The target is a bacterial quercetin 2,3-dioxygenase C-terminal cupin domain-containing protein.

Target sequence: MVPDREGIAPRYEQKTFPDADKRGRLRLVGSSDGRDGSVVIHQDVELFAAILNAGEQVTLPLSTGRKAWLQVVRGTVAMNGQELDVGDGAAIEGEPTLTATAKVDGTEILVFDLP

Starting nanobody, numbered sequentially along its chain: QVQLQESGGGLVMTGGSLRLSCAVSGRTDIHLVMAWFRQAPGKEREFVSGMFWYNGLSYSADSVKDRFTISRDKTKNTVYLQMNSLKPEDTAVYYCAASKFGINPDSPSTTLYDYWGQGTQVTVSS

Computed backbone of the complex, before any changes:
Amino acid sequence: MVPDREGIAPRYEQKTFPDADKRGRLRLVGSSDGRDGSVVIHQDVELFAAILNAGEQVTLPLSTGRKAWLQVVRGTVAMNGQELDVGDGAAIEGEPTLTATAKVDGTEILVFDLP
Amino acid sequence: QVQLQESGGGLVMTGGSLRLSCAVSGRTDIHLVMAWFRQAPGKEREFVSGMFWYNGLSYSADSVKDRFTISRDKTKNTVYLQMNSLKPEDTAVYYCAASKFGINPDSPSTTLYDYWGQGTQVTVSS
């Protein structure tokens, strides 16, 4: 079983990532090698966090054969045209990119890049 | 870390072409966004063209989209800006920039780009 957001998210929350690092972009907060100050995840997973105001958009390219999961922590986002509210999550696969557009100020999302 | 070095600037006549290169060294993640900006004397740096490093999807500013093309060669770790039909108003220092975290590749905000080259001068004469 792939460790879900529970195992990865708690370790991310224990490490400080200033809001400024996450504004307007998908900040890498977890990775298999701990690069760029990210938390080491002992699995083939990368974890990103973003804080977006209404109308701001971020895009994550997806490697062939990989999947992504977007989790809404706060606010409302459109993921590749699908609207998601707080607490919602959605998977995407078979597409070249994940594009997230915030609908309200202070929207916060997590994005998992998965095998 | 990512390091960027531009080359290929110079003097060219109106209507001519020029190809800029940006050598990219260091770690190049799937999520790297590459962009060209330019700065004419007395003006602010402005977005020209940008792309995702991994898949090559690209975007250009409206003012240049019919004339300039961004591309890259992963085997040479190099980003290019092909500039055709050059005009005197294209005269500027051209900068290569990179963001290591996921941003839209058409982002005009310079504060979202973590790495910058030194710039290369392009001068278009009448």
């Amino acid at each position: 079983m792939v460790p879900d957001r529970e195992g990865i998210a708690p370790r991310y929350e224990q490490k400080t990532f200033p809001d400024a690092d996450k504004r307007g972009r998908l900040r890498l907060v977890g990775s298999s090698d701990g690069r760029d100050g990210s938390v080491v995840i002992h699995q083939d997973v990368e974890l990103f966090a973003a804080i977006l105001n209404a109308g701001e958009q971020v895009t994550l390219p997806l490697s062939t054969g990989r999947k992504a999961w977007l989790q809404v922590v706060r606010g409302t986002v459109a993921m590749n045209g699908q609207e998601l509210d707080v607490g919602d999550g959605a998977a995407i696969e078979g597409e070249p990119t994940l594009t997230a557009t915030a609908k309200v100020d202070g929207t916060e999302i997590l994005v998992f890049d998965l095998p | 870390q990512v390091q960027l070095q531009e080359s290929g600037g110079g003097l060219v006549m109106t209507g001519g072409s020029l190809r800029l290169s940006c050598a990219v060294s260091g770690r190049t993640d799937i999520h790297l966004v590459m962009a060209w900006f330019r700065q004419a004397p007395g003006k602010e740096r402005e977005f020209v063209s940008g792309m995702f490093w991994y898949n090559g999807l690209s975007y250009s500013a409206d003012s240049v989209k019919d004339r300039f093309t961004i591309s890259r060669d992963k085997t040479k770790n190099t980003v290019y800006l092909q500039m055709n039909s050059l005009k005197p108003e294209d005269t500027a220092v051209y900068y290569c920039a990179a963001s290591k975290f996921g941003i839209n590749p058409d982002s005009p905000s310079t504060t979202l780009y973590d790495y910058w080259g030194q710039g290369t001068q392009v001068t278009v004469s009448s």

All structures and effects on binding described here come from a prediction model, not from experiments at the bench.

## Positions 52, 57, 101 and 114

What happens when the binder's Phe52 goes to Ile, Leu57 to Gln, Phe101 to Ile and Asp114 to Tyr? The variant ranks far lower than the starting design, which remains the template, the best design so far.

In the template, Phe52 in CDR2 rests on the target's Thr59 and Pro61, while nearby Leu57 only grazes target Thr97. In CDR3, Phe101 lies against the target's Arg25, Arg27, Leu28 and Asp36, and Asp114 forms a salt bridge with that same Arg25. The variant cannot be placed reliably on the target, so its new contacts are unknown.

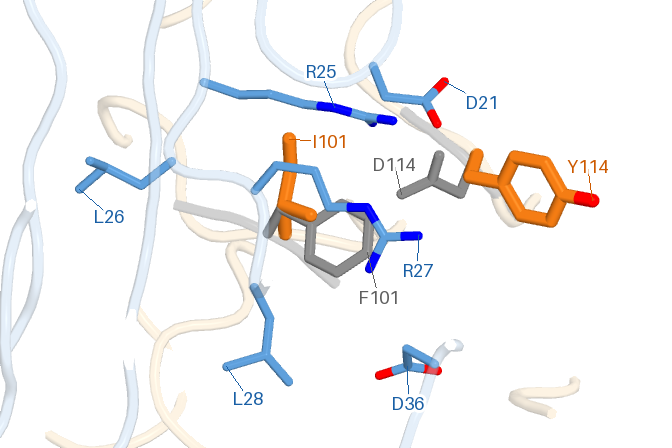
Phe101 to Ile and Asp114 to Tyr, overlaid on the template's pose near target Arg25, Arg27, Leu28 and Asp36, with old side chains gray, new ones orange and target residues blue. In every panel, a dashed line is a polar contact in that particular model; some don't hold up in repeat predictions, and the text doesn't count them.

## Positions 52, 102, 112 and 114

How does the binder fare with Phe52 to Ile, Gly102 to Leu, Leu112 to Ile and Asp114 to Thr? It ranks far lower, and its position on the target becomes uncertain.

Gly102 in CDR3 normally makes a backbone-to-backbone hydrogen bond with target Leu26, whereas Leu112 just brushes target residues 23 to 25. Leucine could crowd that backbone pairing, and threonine lacks the charge for a salt bridge, but four simultaneous edits leave the cause open.

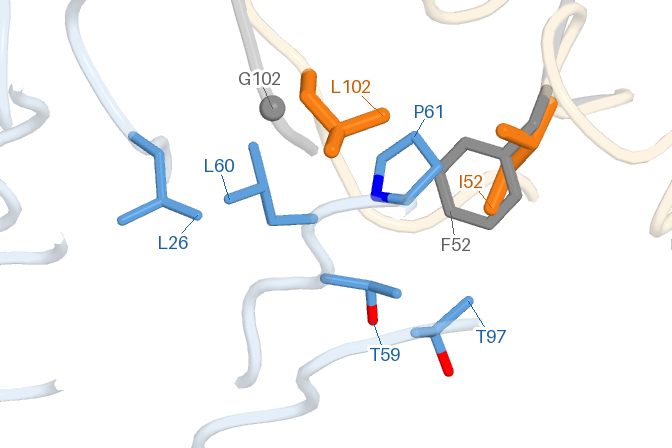
Gly102 to Leu and Phe52 to Ile, overlaid on the template's pose beside target Leu26, Thr59 and Pro61.

## Position 102

What does Gly102 to Ile do by itself? This single edit ranks the design far lower.

No dependable pose remains. Glycine, having no side chain, lets a loop approach closely and adopt unusual backbone angles. A branched side chain probably obstructs the approach to target Leu26.

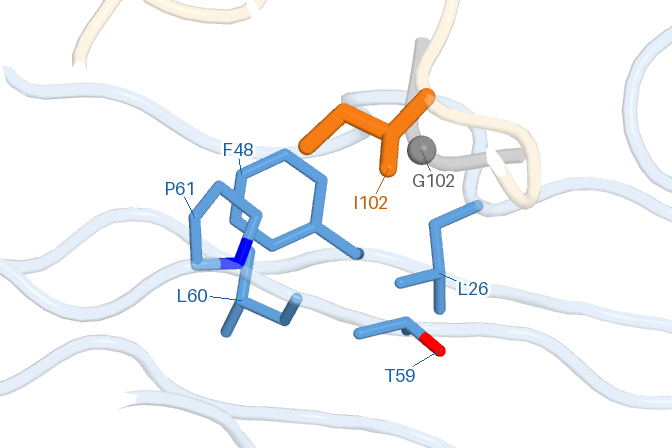
Gly102 to Ile, with target Leu26, Phe48 and Leu60.

## Positions 31, 99, 101 and 112

What about His31 to Asn, Ser99 to Gln, Phe101 to Gly and Leu112 to Val? Together they rank far below the template.

The binder's His31, in CDR1, hydrogen-bonds to target Glu46 and leans on target Phe48 and Leu60. Ser99, like Leu112, has only marginal contact with target Arg25. Removing the rings at 31 and 101 plausibly costs much packing surface, though the model offers no clear arrangement to confirm this.

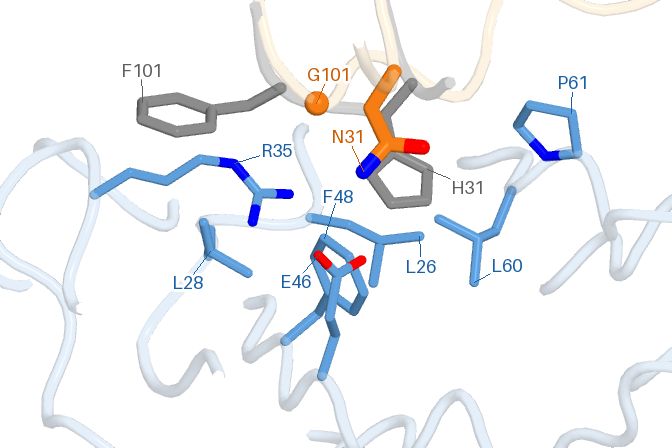
His31 to Asn and Phe101 to Gly, overlaid on the template's pose near target Leu28, Glu46, Phe48 and Leu60.

## Position 101

How does Phe101 to Ile perform alone? The variant ranks far lower.

The predicted docking becomes unreliable even though the side chain stays hydrophobic. A broad, flat ring can cover target Leu28 and the long side chains of target Arg25 and Arg27. Isoleucine is shorter and branched, which suggests that shape and reach matter here.

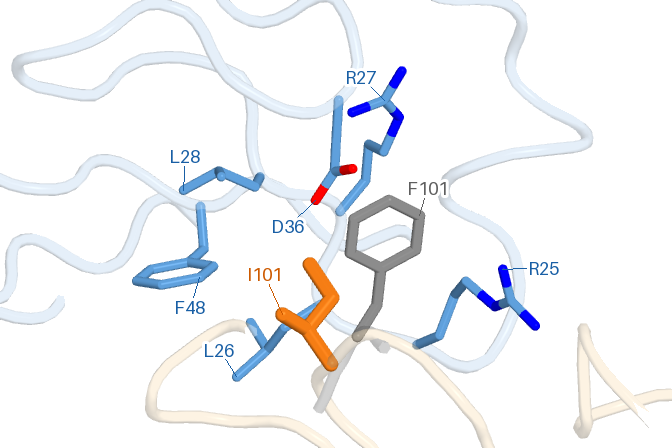
Phe101 to Ile, with target Arg25, Arg27, Leu28 and Asp36.

## Arginine at 114

What follows from reversing a charge, with Asp114 to Arg? The ranking falls far lower.

The template pairs this negative aspartate with the target's positive Arg25. Arginine cannot make that salt bridge and may repel its former partner, a likely reason why the model finds no convincing complex.

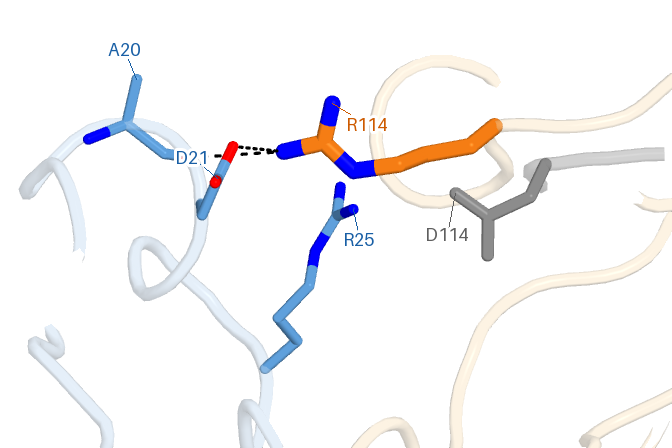
Asp114 to Arg, with target Asp21 and Arg25.

## Proline at 114

And if the edit is Asp114 to Pro? This too ranks far lower.

The pose is again unresolved, although proline brings no repelling charge. The simplest explanation for both single edits is the lost salt bridge to target Arg25. Proline may also distort the base of CDR3.

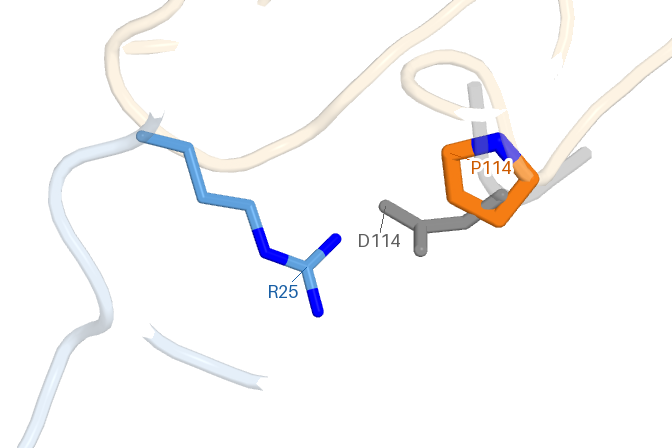
Asp114 to Pro, with target Arg25.

## Positions 30, 52, 101 and 114

Where does a variant with Ile30 to Gln, Phe52 to Leu, Phe101 to Pro and Asp114 to Gly land? It ranks far lower than the template.

Ile30 in CDR1 originally sits against target Ser63, but no trustworthy structure shows what glutamine does there. Since the ring at 101 and the acid at 114 both disappear, the result says little about the edits at 30 and 52.

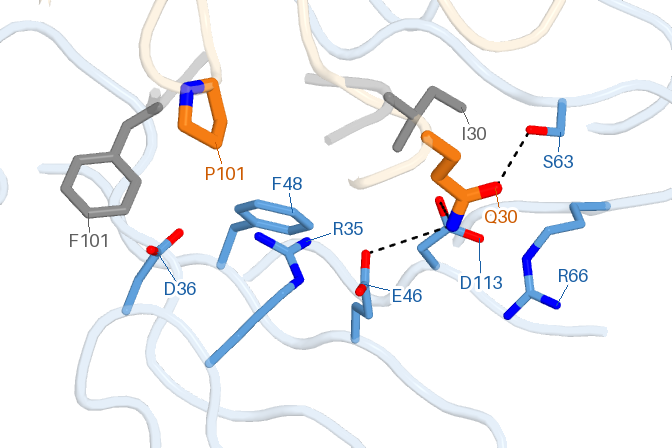
Phe101 to Pro and Ile30 to Gln, with target Asp36, Phe48 and Ser63.

## Positions 57, 101, 102 and 114

What comes of Leu57 to Val, Phe101 to Arg, Gly102 to Ser and Asp114 to Tyr? The combination ranks far lower, with no settled binding geometry.

Arginine at 101 would bring positive charge between the target's Arg25 and Arg27, just as the binder gives up its salt bridge. That seems unfavorable, but it cannot be separated from the added side chain at 102 or the trimmed one at 57.

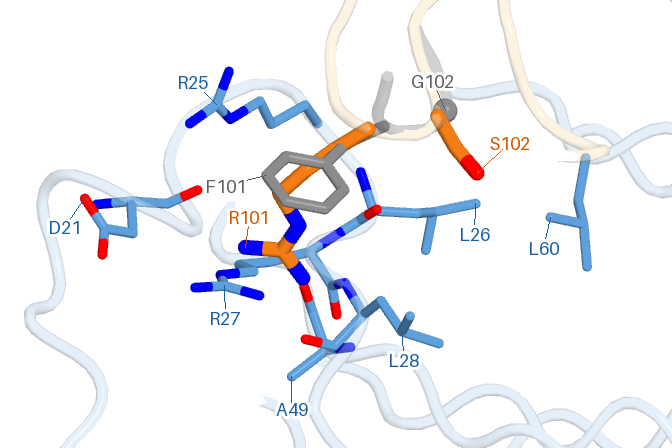
Phe101 to Arg and Gly102 to Ser, overlaid on the template's pose near target Arg25, Leu26 and Arg27.

## Positions 54, 101, 102 and 103

How do Tyr54 to Trp, Phe101 to Gln, Gly102 to Arg and Ile103 to Leu work together? They leave the design ranked far lower.

In the template, Tyr54 in CDR2 touches target Ser63, and Ile103 lies along target Arg25. The model cannot locate this variant with any certainty. Rewriting three consecutive CDR3 residues probably spoils the fit around target Leu26, and any effect of tryptophan is hidden.

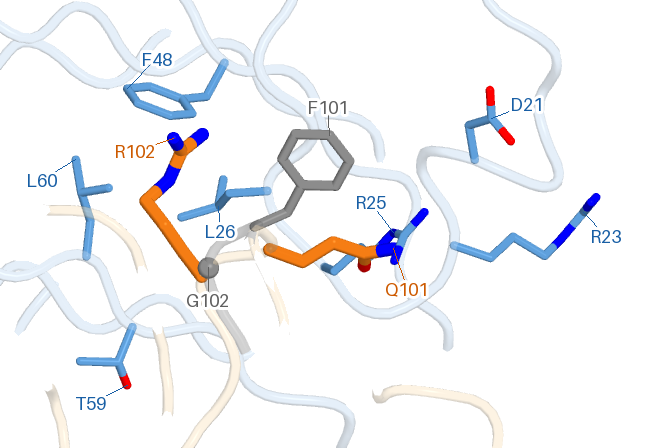
Gly102 to Arg and Phe101 to Gln, overlaid on the template's pose near target Arg25, Leu26 and Leu60.

## Positions 27, 29, 104 and 112

What is the effect of the binder edits Arg27 to Lys, Asp29 to Gln, Asn104 to Gly and Leu112 to Val? The variant ranks far lower.

The binder's Arg27 lies against target Arg35 despite their matching charges. Asp29 forms a salt bridge with that Arg35, but also sits near the negative target Asp36. Asn104 hydrogen-bonds to target Gln57 and Thr59, and glycine has no side chain to do so. Losing polar contacts in two loops at once may explain why no clear pose emerges.

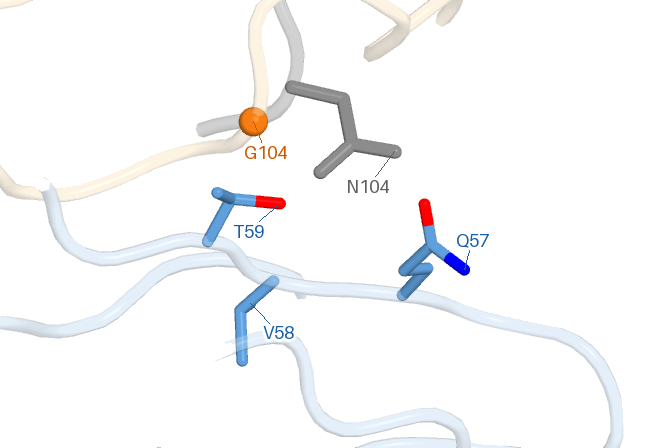
Asn104 to Gly, with target Gln57, Val58 and Thr59.

## Position 52

What does Phe52 to Gly do as the only edit? It ranks far lower, so the starting design is still the template.

The side chain covering target Thr59 and Pro61 is gone, and the predicted placement becomes doubtful. This patch apparently needs some hydrophobic bulk, though a change to glycine cannot tell us whether it needs a ring.

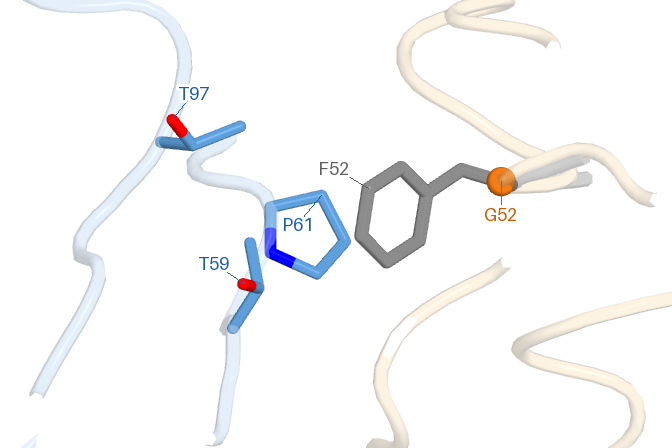
Phe52 to Gly, overlaid on the template's pose beside target Thr59, Pro61 and Thr97.

## Position 54

How does Tyr54 to Leu compare? It ranks higher and becomes the template.

Tyrosine packs only against target Ser63, while leucine also reaches target Pro61 and Leu62. The smaller aliphatic side chain appears to nestle better against this largely nonpolar stretch. Elsewhere, the binder's His31 gains a hydrogen bond to target Asp113, which may contribute.

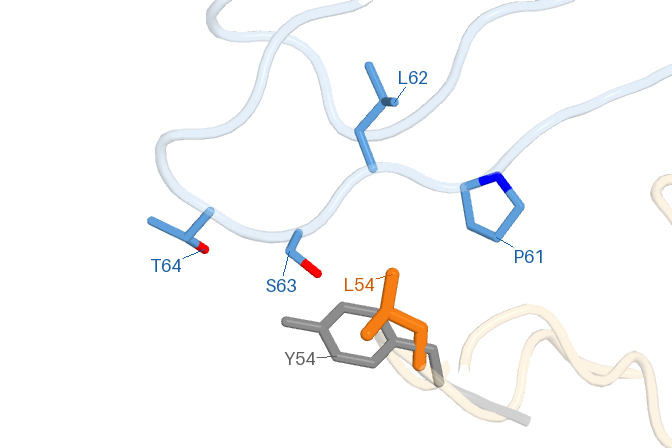
Tyr54 to Leu, with target Pro61, Leu62 and Ser63.

## Positions 29, 52, 104 and 107

With Leu54 in place, what do Asp29 to Tyr, Phe52 to Leu, Asn104 to Ser and Ser107 to Asn bring? The variant ranks higher, and all four edits pass into the new template.

Asp29 has its salt bridge to target Arg35, but lies near two target acids, Asp36 and Glu46. Neutral Tyr29 instead packs against Asp36 and hydrogen-bonds to it, probably easing repulsion. Leu52 still covers target Thr59 and Pro61, while letting go of Thr97. Ser104 keeps a hydrogen bond to target Gln57 but not those to Thr59. Neither residue at 107 contacts the target consistently.

New hydrogen bonds join the binder's His31 to the backbone of target Pro61, its Asn55 to target Thr97, and its Ile103 backbone to target Thr59. Meanwhile the binder's Arg27 loses a salt bridge to target Asp33, His31 releases target Asp113, and Leu54 leaves target Ser63. No single edit can be credited with the net gain.

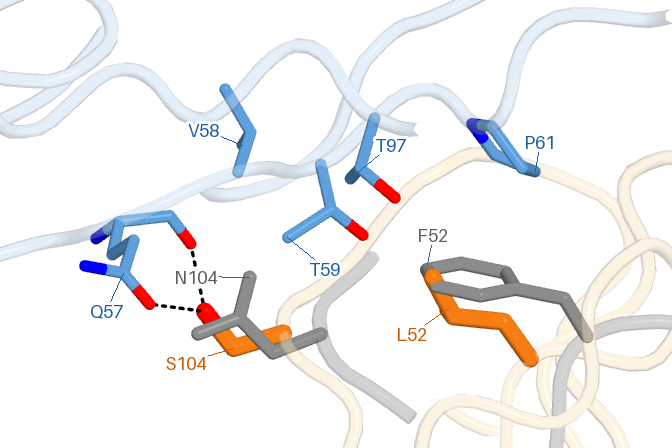
Asn104 to Ser and Phe52 to Leu, with target Gln57, Thr59, Pro61 and Thr97.

## Alanine at 102

What does one added methyl group do, in Gly102 to Ala? The design ranks far lower, and the edit is dropped.

Alanine keeps the backbone hydrogen bond to target Leu26 and adds packing against target Leu26 and Leu60. Yet in CDR1, Tyr29 loses its hydrogen bond to target Asp36, and Arg27 parts from target Arg35. The local contacts do not explain so large a fall. Perhaps even a methyl group shifts the whole binder, which would fit the poor showing of every larger residue tried here.

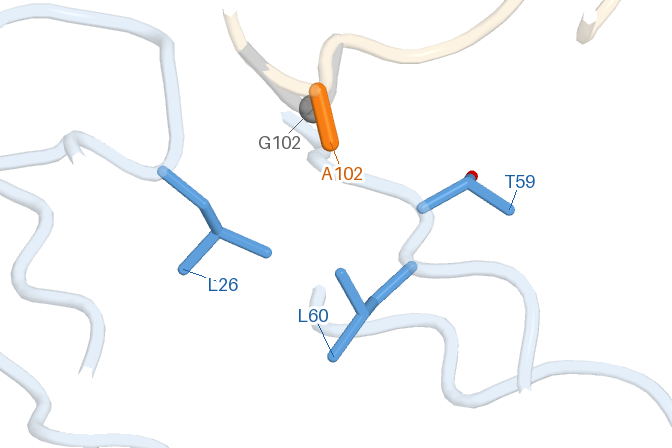
Gly102 to Ala, with target Leu26, Thr59 and Leu60.

## What this target wants

The best design carries Asp29 to Tyr, Phe52 to Leu, Tyr54 to Leu, Asn104 to Ser and Ser107 to Asn. It ranks far higher than the start, and its interface is predicted with confidence.

Its sequence: QVQLQESGGGLVMTGGSLRLSCAVSGRTYIHLVMAWFRQAPGKEREFVSGMLWLNGLSYSADSVKDRFTISRDKTKNTVYLQMNSLKPEDTAVYYCAASKFGISPDNPSTTLYDYWGQGTQVTVSS

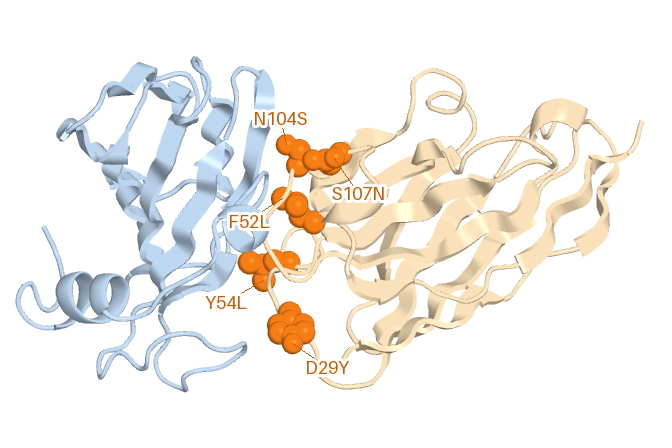
The final complex, with the target pale blue, the binder pale orange and side chains that differ from the start as orange spheres.

The predictions favor keeping three CDR3 residues: the Phe101 ring across target residues 25 to 28 and Asp36, the bare Gly102 paired with target Leu26, and the acidic Asp114 opposite target Arg25. Beside them, the binder's Lys100 makes a salt bridge to target Asp36, though it is never varied.

In CDR2, they favor hydrophobic side chains around target Pro61, with leucine preferred to tyrosine at 54 and either leucine or phenylalanine workable at 52. The best design also has a neutral hydrogen-bond donor at 29 facing target Asp36, His31 against target Leu60 and Pro61, and a small polar residue at 104 for target Gln57, but these positions are tested only in combination.

The models argue against adding any side chain at 102, replacing the ring at 101, removing the negative charge at 114 or stripping position 52 down to glycine.